User: How does this starting nanobody sit on its target, a Roadblock/LAMTOR2 domain-containing protein from Selaginella moellendorffii?

Target: MQYVSEETLKSISSHKGIVGTILTDSLGIPIKSSMDHATTTQYARYVALIVMKSKNLAADIEPTDTMMLVRVRTKLHELIVVPSEDYYIIIVQKVVVGDEHQHHQHHHQRQ

Starting design: QVQLQESGGGLVQAGGSLRLSCAASGSTFSKEHGGWYRQAPGKQRELLASIIRQGKPLYADSVKDRFTISRDNAKNTVYLQINSLKPEDTAVYYCNSTPESPGEWFDFYWGQGTQVTVSS

Here is the predicted structure of the unmutated complex.
Amino acid sequence: MQYVSEETLKSISSHKGIVGTILTDSLGIPIKSSMDHATTTQYARYVALIVMKSKNLAADIEPTDTMMLVRVRTKLHELIVVPSEDYYIIIVQKVVVGDEHQHHQHHHQRQ
Amino acid sequence: QVQLQESGGGLVQAGGSLRLSCAASGSTFSKEHGGWYRQAPGKQRELLASIIRQGKPLYADSVKDRFTISRDNAKNTVYLQINSLKPEDTAVYYCNSTPESPGEWFDFYWGQGTQVTVSS
């Protein structure tokens, strides 16, 4: 069992603001997704290259460090790629523009 | 467990044709999204054609006049007819199956691929 359980994927996908969750192998080939076939393929297309280059950058800066994840933020979404030895998890979130702590009061929500 | 087996690849001269086949076990193409992809060396895997449960085939613009996807439910097999082949079509061709899920989750099943080599 080299891959993430369905229960774990469901837990990730239940977080507020998540648009989609994609599981790929270490080559970035889709295995399971909460998004349709075409959309999944679009998000997964370059993920292996992004992870490889980001790992190389982190290692060049500090060889004893370990890259934990990559975030790519666009105007509309944040793409979060979490690599493991045998798979990648791709999380697509909506971007919420604003300062939630600009006031002394919290608009608290369970989360 | 779902297993997919591609066949029908090979060496062909430019302008030639091949018919690729994808036989499934452990799932049924009549109830799922079927697709054909290819991956050339050093390139990302690209979607070429898909056929959905409702039977409406979709094609990438680069191939839509030359490639035809079809399905034989009795044989649980999806086909890709690839005509007027060019050297640029040289790649490993992969079949995938993406069964519809009762929830919102899609499982992607892949074959091992079949090599198509187009000589000039």

Model: Every structure and outcome here is predicted, and none is measured. Numbering is sequential along each chain, with no antibody scheme.

CDR3 makes most of the contacts. Binder F106 and F108 form backbone hydrogen bonds with target strand residues S33 and I31, while D107 forms a salt bridge with target K32. Binder W105 lies between that strand and the helix carrying target L9 and S13. Binder H33, Y37 and N96 gather around target H37, on another helix, and framework R45 and W110 rest against target loop residue I29. This design is the first reference.

User: What do the CDR3 substitutions S101->N, F106->Y and F108->W do?

Model: Together they are expected to help, and this becomes the reference. Y106 keeps the strand pairing and adds a hydrogen bond to the backbone of target M35. W108 lays a larger ring against the same target residues, P30, I31, H37 and T40. Position 101 has no stable contact either way. Both aromatic changes are plausible contributors, but neither is isolated.

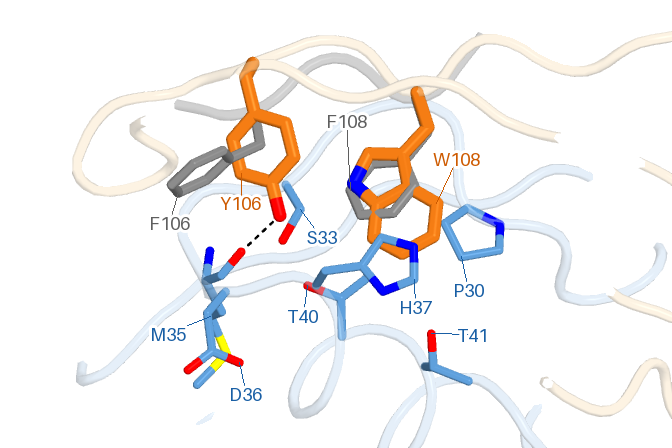
F108->W and F106->Y are shown with old side chains in gray, new ones in orange and target residues, including P30, M35 and H37, in blue. Each close-up shows one of several predicted models, with close polar atoms joined by dashes; the text follows the consensus of the predictions, so the two can differ.

User: What about N96->L, T98->Y, Y106->W and D107->T, all in CDR3?

Model: The predicted effect is strongly negative, and the reference stays. The nanobody can no longer be placed reliably, so its new contacts are unknown. Leucine cannot reproduce N96's side-chain hydrogen bonding to target H37, and threonine lacks the charge that pairs with target K32. Either could matter.

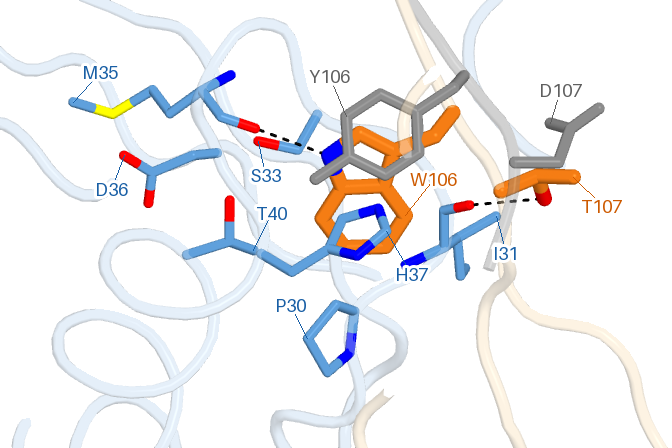
Y106->W and D107->T are shown near target I31, S33, M35 and D36.

User: How do K31->I and H33->T in CDR1, I52->S in CDR2 and E104->G in CDR3 fare?

Model: Their predicted effect is positive, and all four carry forward. T33 rests against target H37, where the reference's histidine has no stable contact. S52 only grazes target A38, and G104 target S34. Binder Y106 gains packing against target D36 but loses its hydrogen bond to M35, and binder Y37 lets go of target H37. These mixed changes offer no clear explanation.

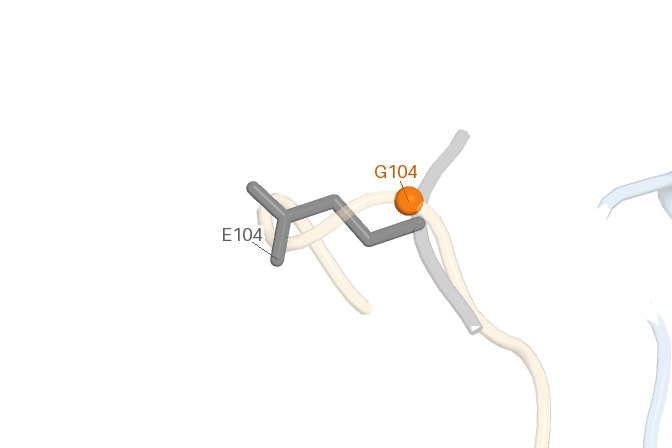
E104->G is shown with no target residue close enough to draw.

User: And T33->Q, S52->F, S97->R and Y106->A?

Model: This set is expected to hurt and is dropped. A106 keeps the backbone bond to target S33 but loses the ring's packing along target S34, M35 and D36. Binder Q33 loses target H37, and R97 finds no steady partner. F52 does reach target H37 and A38, apparently without making up for the losses.

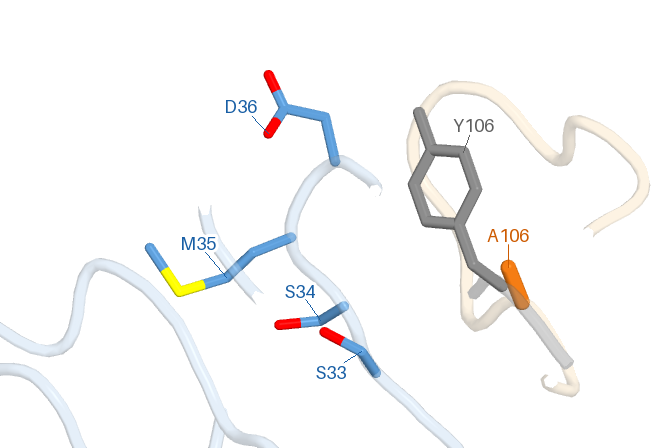
Y106->A is shown beside target S33, S34, M35 and D36.

User: What happens with S52->G, L58->F and D107->G?

Model: They are expected to hurt badly, leaving the reference unchanged. No dependable binding arrangement emerges. In the reference, CDR2 residue L58 leans on target R45 and D107 pairs with target K32. Glycine at 107 removes the charge and may loosen the strand-pairing backbone, though its share of the damage is unknown.

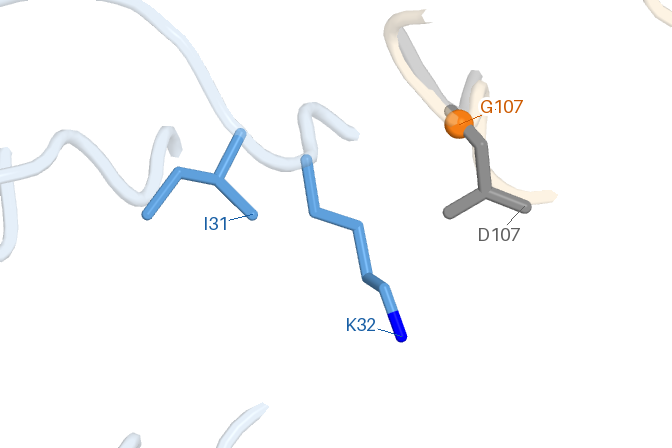
D107->G is shown beside target I31 and K32.

User: How does the trial with S52->T, Y106->V and D107->E turn out?

Model: Its predicted effect is strongly negative, so nothing is kept. V106 retains the backbone bond but no longer covers the target loop from S34 to D36, and T52 has no stable contact. E107 still forms the salt bridge with target K32, so preserving that bridge is not enough. Lost ring packing or glutamate's extra length could be responsible.

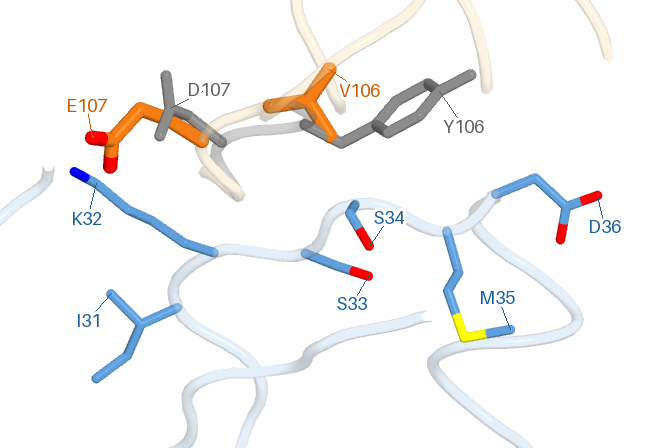
Y106->V and D107->E are shown along target I31 through D36.

User: What does T98->H do alone?

Model: It is expected to hurt greatly, and the reference keeps threonine. H98 still lies against target H37 and even hydrogen-bonds to it, but binder N96 loses its own bond there and Y106 loses target D36. A bulky ring may fit this spot poorly, whatever bond it adds.

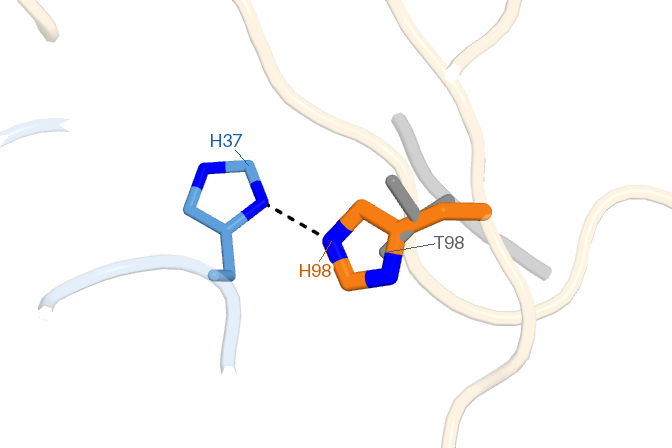
T98->H is shown beside target H37.

User: What about G34->H in CDR1, with T98->Y and D107->Q?

Model: The predicted effect is negative, and the reference stands. Neutral Q107 trades the salt bridge with target K32 for a hydrogen bond to the backbone of target I31. Y98 hydrogen-bonds to target H37 while binder T33 loses contact with it, and H34 has no steady partner. The new hydrogen bonds may not repay the missing charge or added bulk.

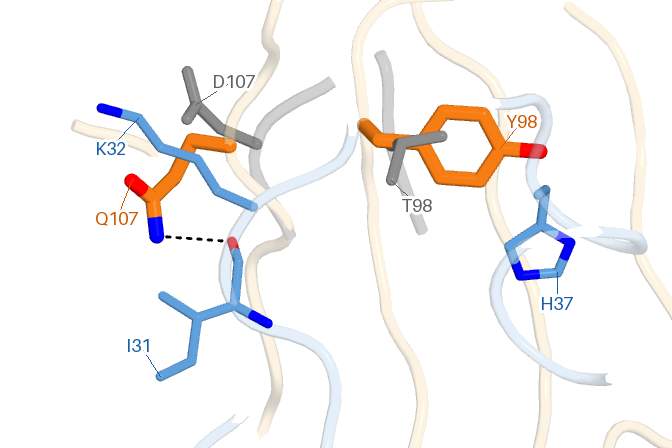
D107->Q and T98->Y are shown with target I31, K32 and H37.

User: And G35->S, W105->Q and D107->W?

Model: These are expected to hurt severely and are discarded. The variant has no trustworthy placement on the target. Glutamine lacks the broad ring that W105 sets against target L9, T21 and K32 through S34, and tryptophan at 107 cannot form a salt bridge. Both plausibly matter more than changing CDR1 residue G35, which only brushes target H37.

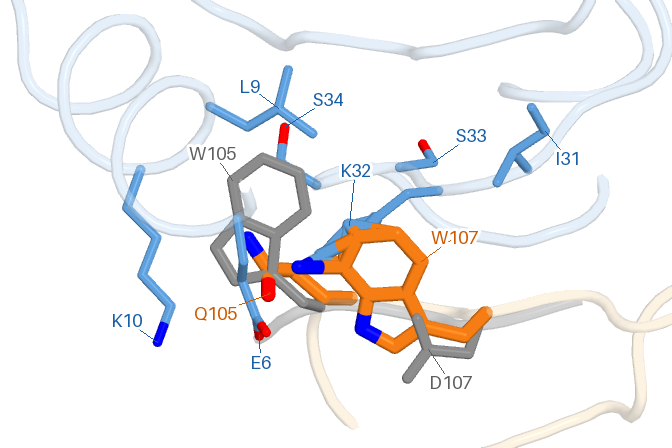
W105->Q and D107->W are shown near target L9, K10, K32 and S33.

User: What does P99->E do in CDR3?

Model: It is expected to help and gives the new reference. Neither proline nor glutamate holds a target contact, but binder N101 gains a hydrogen bond to target E6, and binder Y37 settles against target H37 and T41. Y106 loses target S34. The benefit seems indirect, perhaps because removing proline's backbone constraint lets the loop adjust.

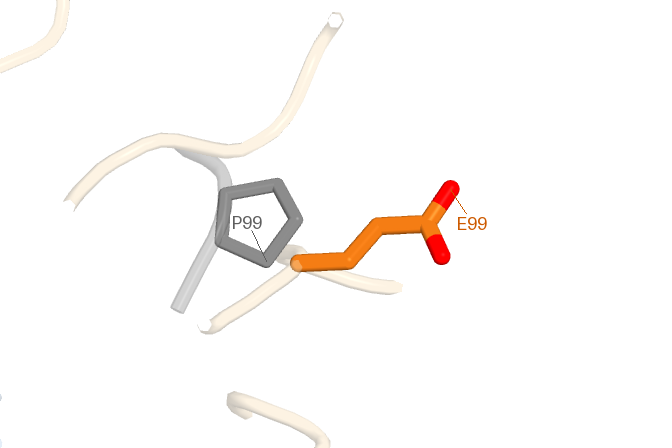
P99->E is shown with no target residue near enough to include.

User: How about N101->P, G103->R and W105->M?

Model: Their predicted effect is negative, so none is retained. P101 loses the hydrogen bond to target E6, and R103 merely skims target K10. M105 still meets target L9 and K32 through S34, but gives up K10, S13 and T21. Slender methionine probably fills this space less fully than tryptophan.

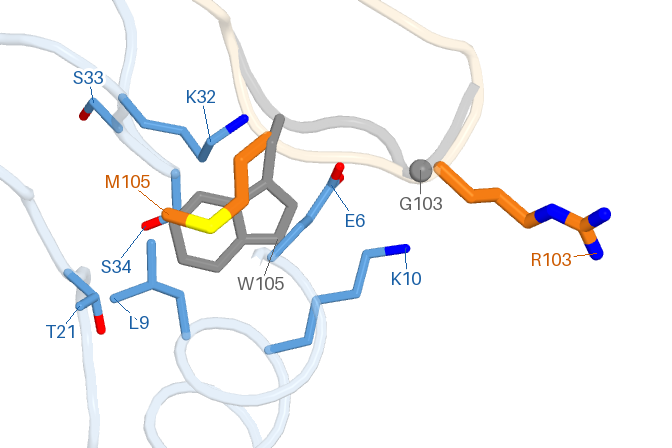
W105->M and G103->R are shown near target E6, L9, K10, T21 and K32.

User: What does Y106->F do by itself?

Model: The predicted effect is about neutral, and the reference keeps tyrosine. F106 holds the backbone bond to target S33 and lies against target M35 and D36. This suggests that the six-membered ring does the useful work and the hydroxyl adds little.

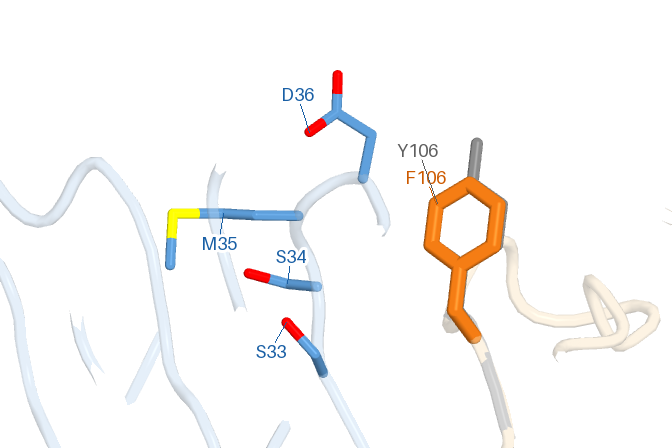
Y106->F is shown beside target S33 through D36.

User: What follows from N101->Y, Y106->W and D107->W?

Model: A strongly negative effect is predicted, so the reference holds. Y101 loses the bond to target E6. W106 keeps its backbone pairing but leaves target M35, and W107 touches target K32 without pairing with its charge. Binder W105 also loses target K10 and S13, suggesting that bulky neighbours disturb its seating.

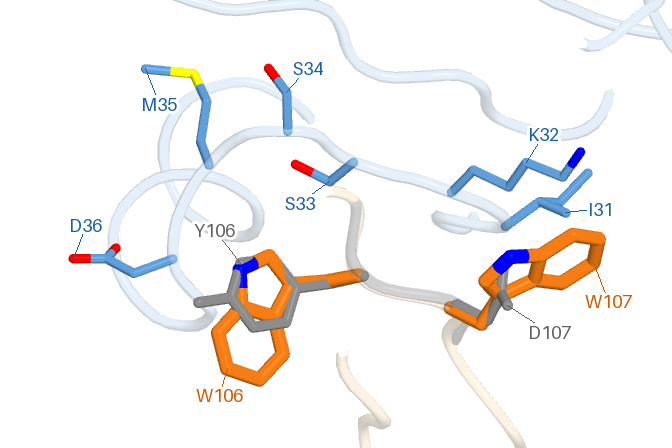
Y106->W and D107->W are shown along target I31 through D36.

User: And N96->I, T98->S and D107->T?

Model: This combination is expected to hurt a great deal and is not kept. I96 loses the hydrogen bond to target H37, the smaller S98 loses its packing there, and binder Y37 gives up contacts with target H37 and T41. T107 offers target K32 a hydrogen bond in place of a salt bridge. The modelled grip seems to weaken on both helix and strand.

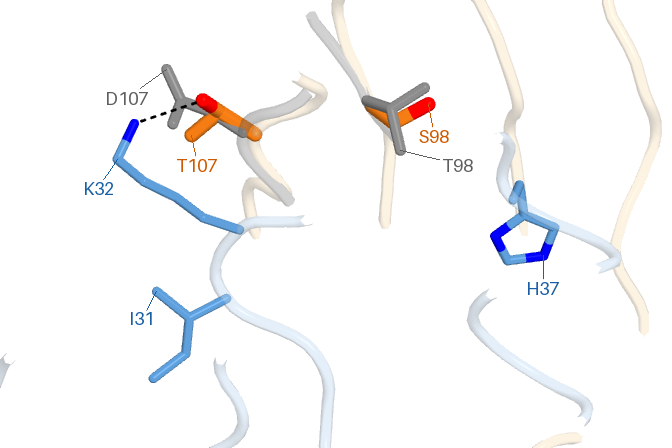
D107->T and T98->S are shown with target I31, K32 and H37.

User: What about G34->Q, P57->T and T98->V, one in each CDR?

Model: The predicted effect is positive, making this the reference. V98, similar to threonine in shape but nonpolar, stays against target H37. Framework L47 gains packing there, while binder Y37 loses its packing and N96 its hydrogen bond, so that bond appears dispensable. Q34 and T57 make no stable contacts. Valine is a plausible cause, but the trial does not isolate it.

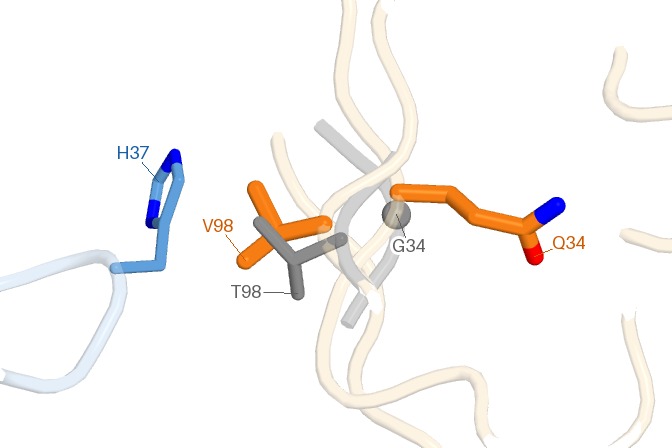
T98->V and G34->Q are shown with target H37.

User: How do T33->G, W105->L and Y106->L fare?

Model: They are expected to hurt substantially, and the reference remains. L105 reaches target E6 but loses L9, S13 and T21. L106 leaves target S34 and M35, lying against D36 and H37. Binder G33 hardly reaches target H37, and binder Y37 loses its hydrogen bonds to target H37 and T41. Leucine's hydrophobicity seems a poor replacement for broad, flat rings.

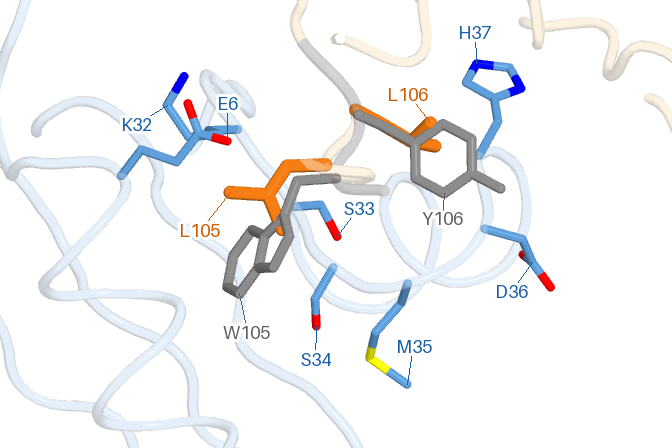
W105->L and Y106->L are shown near target E6 and K32 through H37.

User: Which design is best overall?

Model: It is the current reference, predicted to be far better than the start. It carries K31->I, H33->T, G34->Q, I52->S, P57->T, T98->V, P99->E, S101->N, E104->G, F106->Y and F108->W. Its interface is modelled with confidence, though binder E32 sits near the like charge of target D36.

Final design: QVQLQESGGGLVQAGGSLRLSCAASGSTFSIETQGWYRQAPGKQRELLASISRQGKTLYADSVKDRFTISRDNAKNTVYLQINSLKPEDTAVYYCNSVEENPGGWYDWYWGQGTQVTVSS

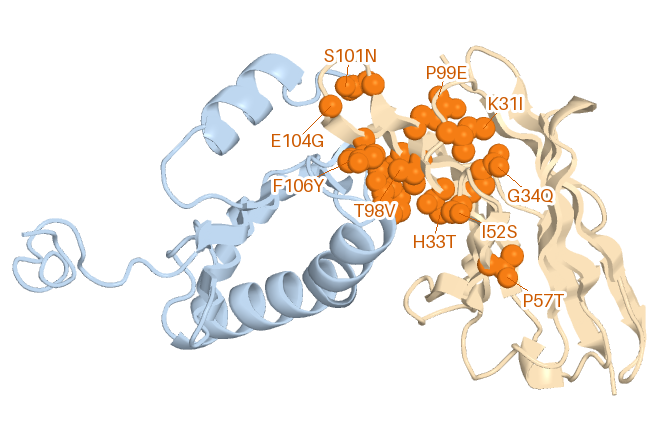
The whole final complex is shown with the target in pale blue, the binder in pale orange and side chains that differ from the start as orange spheres.

User: What does this target want from a binder?

Model: The predictions favor a CDR3 whose backbone pairs with target I31 and S33. Along it, they favor tryptophan at 105 between helix and strand, tyrosine or phenylalanine at 106 over target M35, aspartate at 107 opposite target K32, and an aromatic at 108 against target P30 and T40.

Around target H37, they favor compact side chains, with valine or threonine at binder 98 and threonine at 33. Framework Y37 supplies hydrogen bonds to that helix, and binder R45 and W110 cover target I29, though these three are never varied. Glutamate is preferred to proline at 99, possibly because it lets N101 reach target E6.

The predictions disfavor histidine at 98, smaller side chains at 105, aliphatic residues or tryptophan at 106, and every replacement tried for D107, even glutamate. Only the histidine penalty is isolated; the others are inferred from patterns across combined substitutions.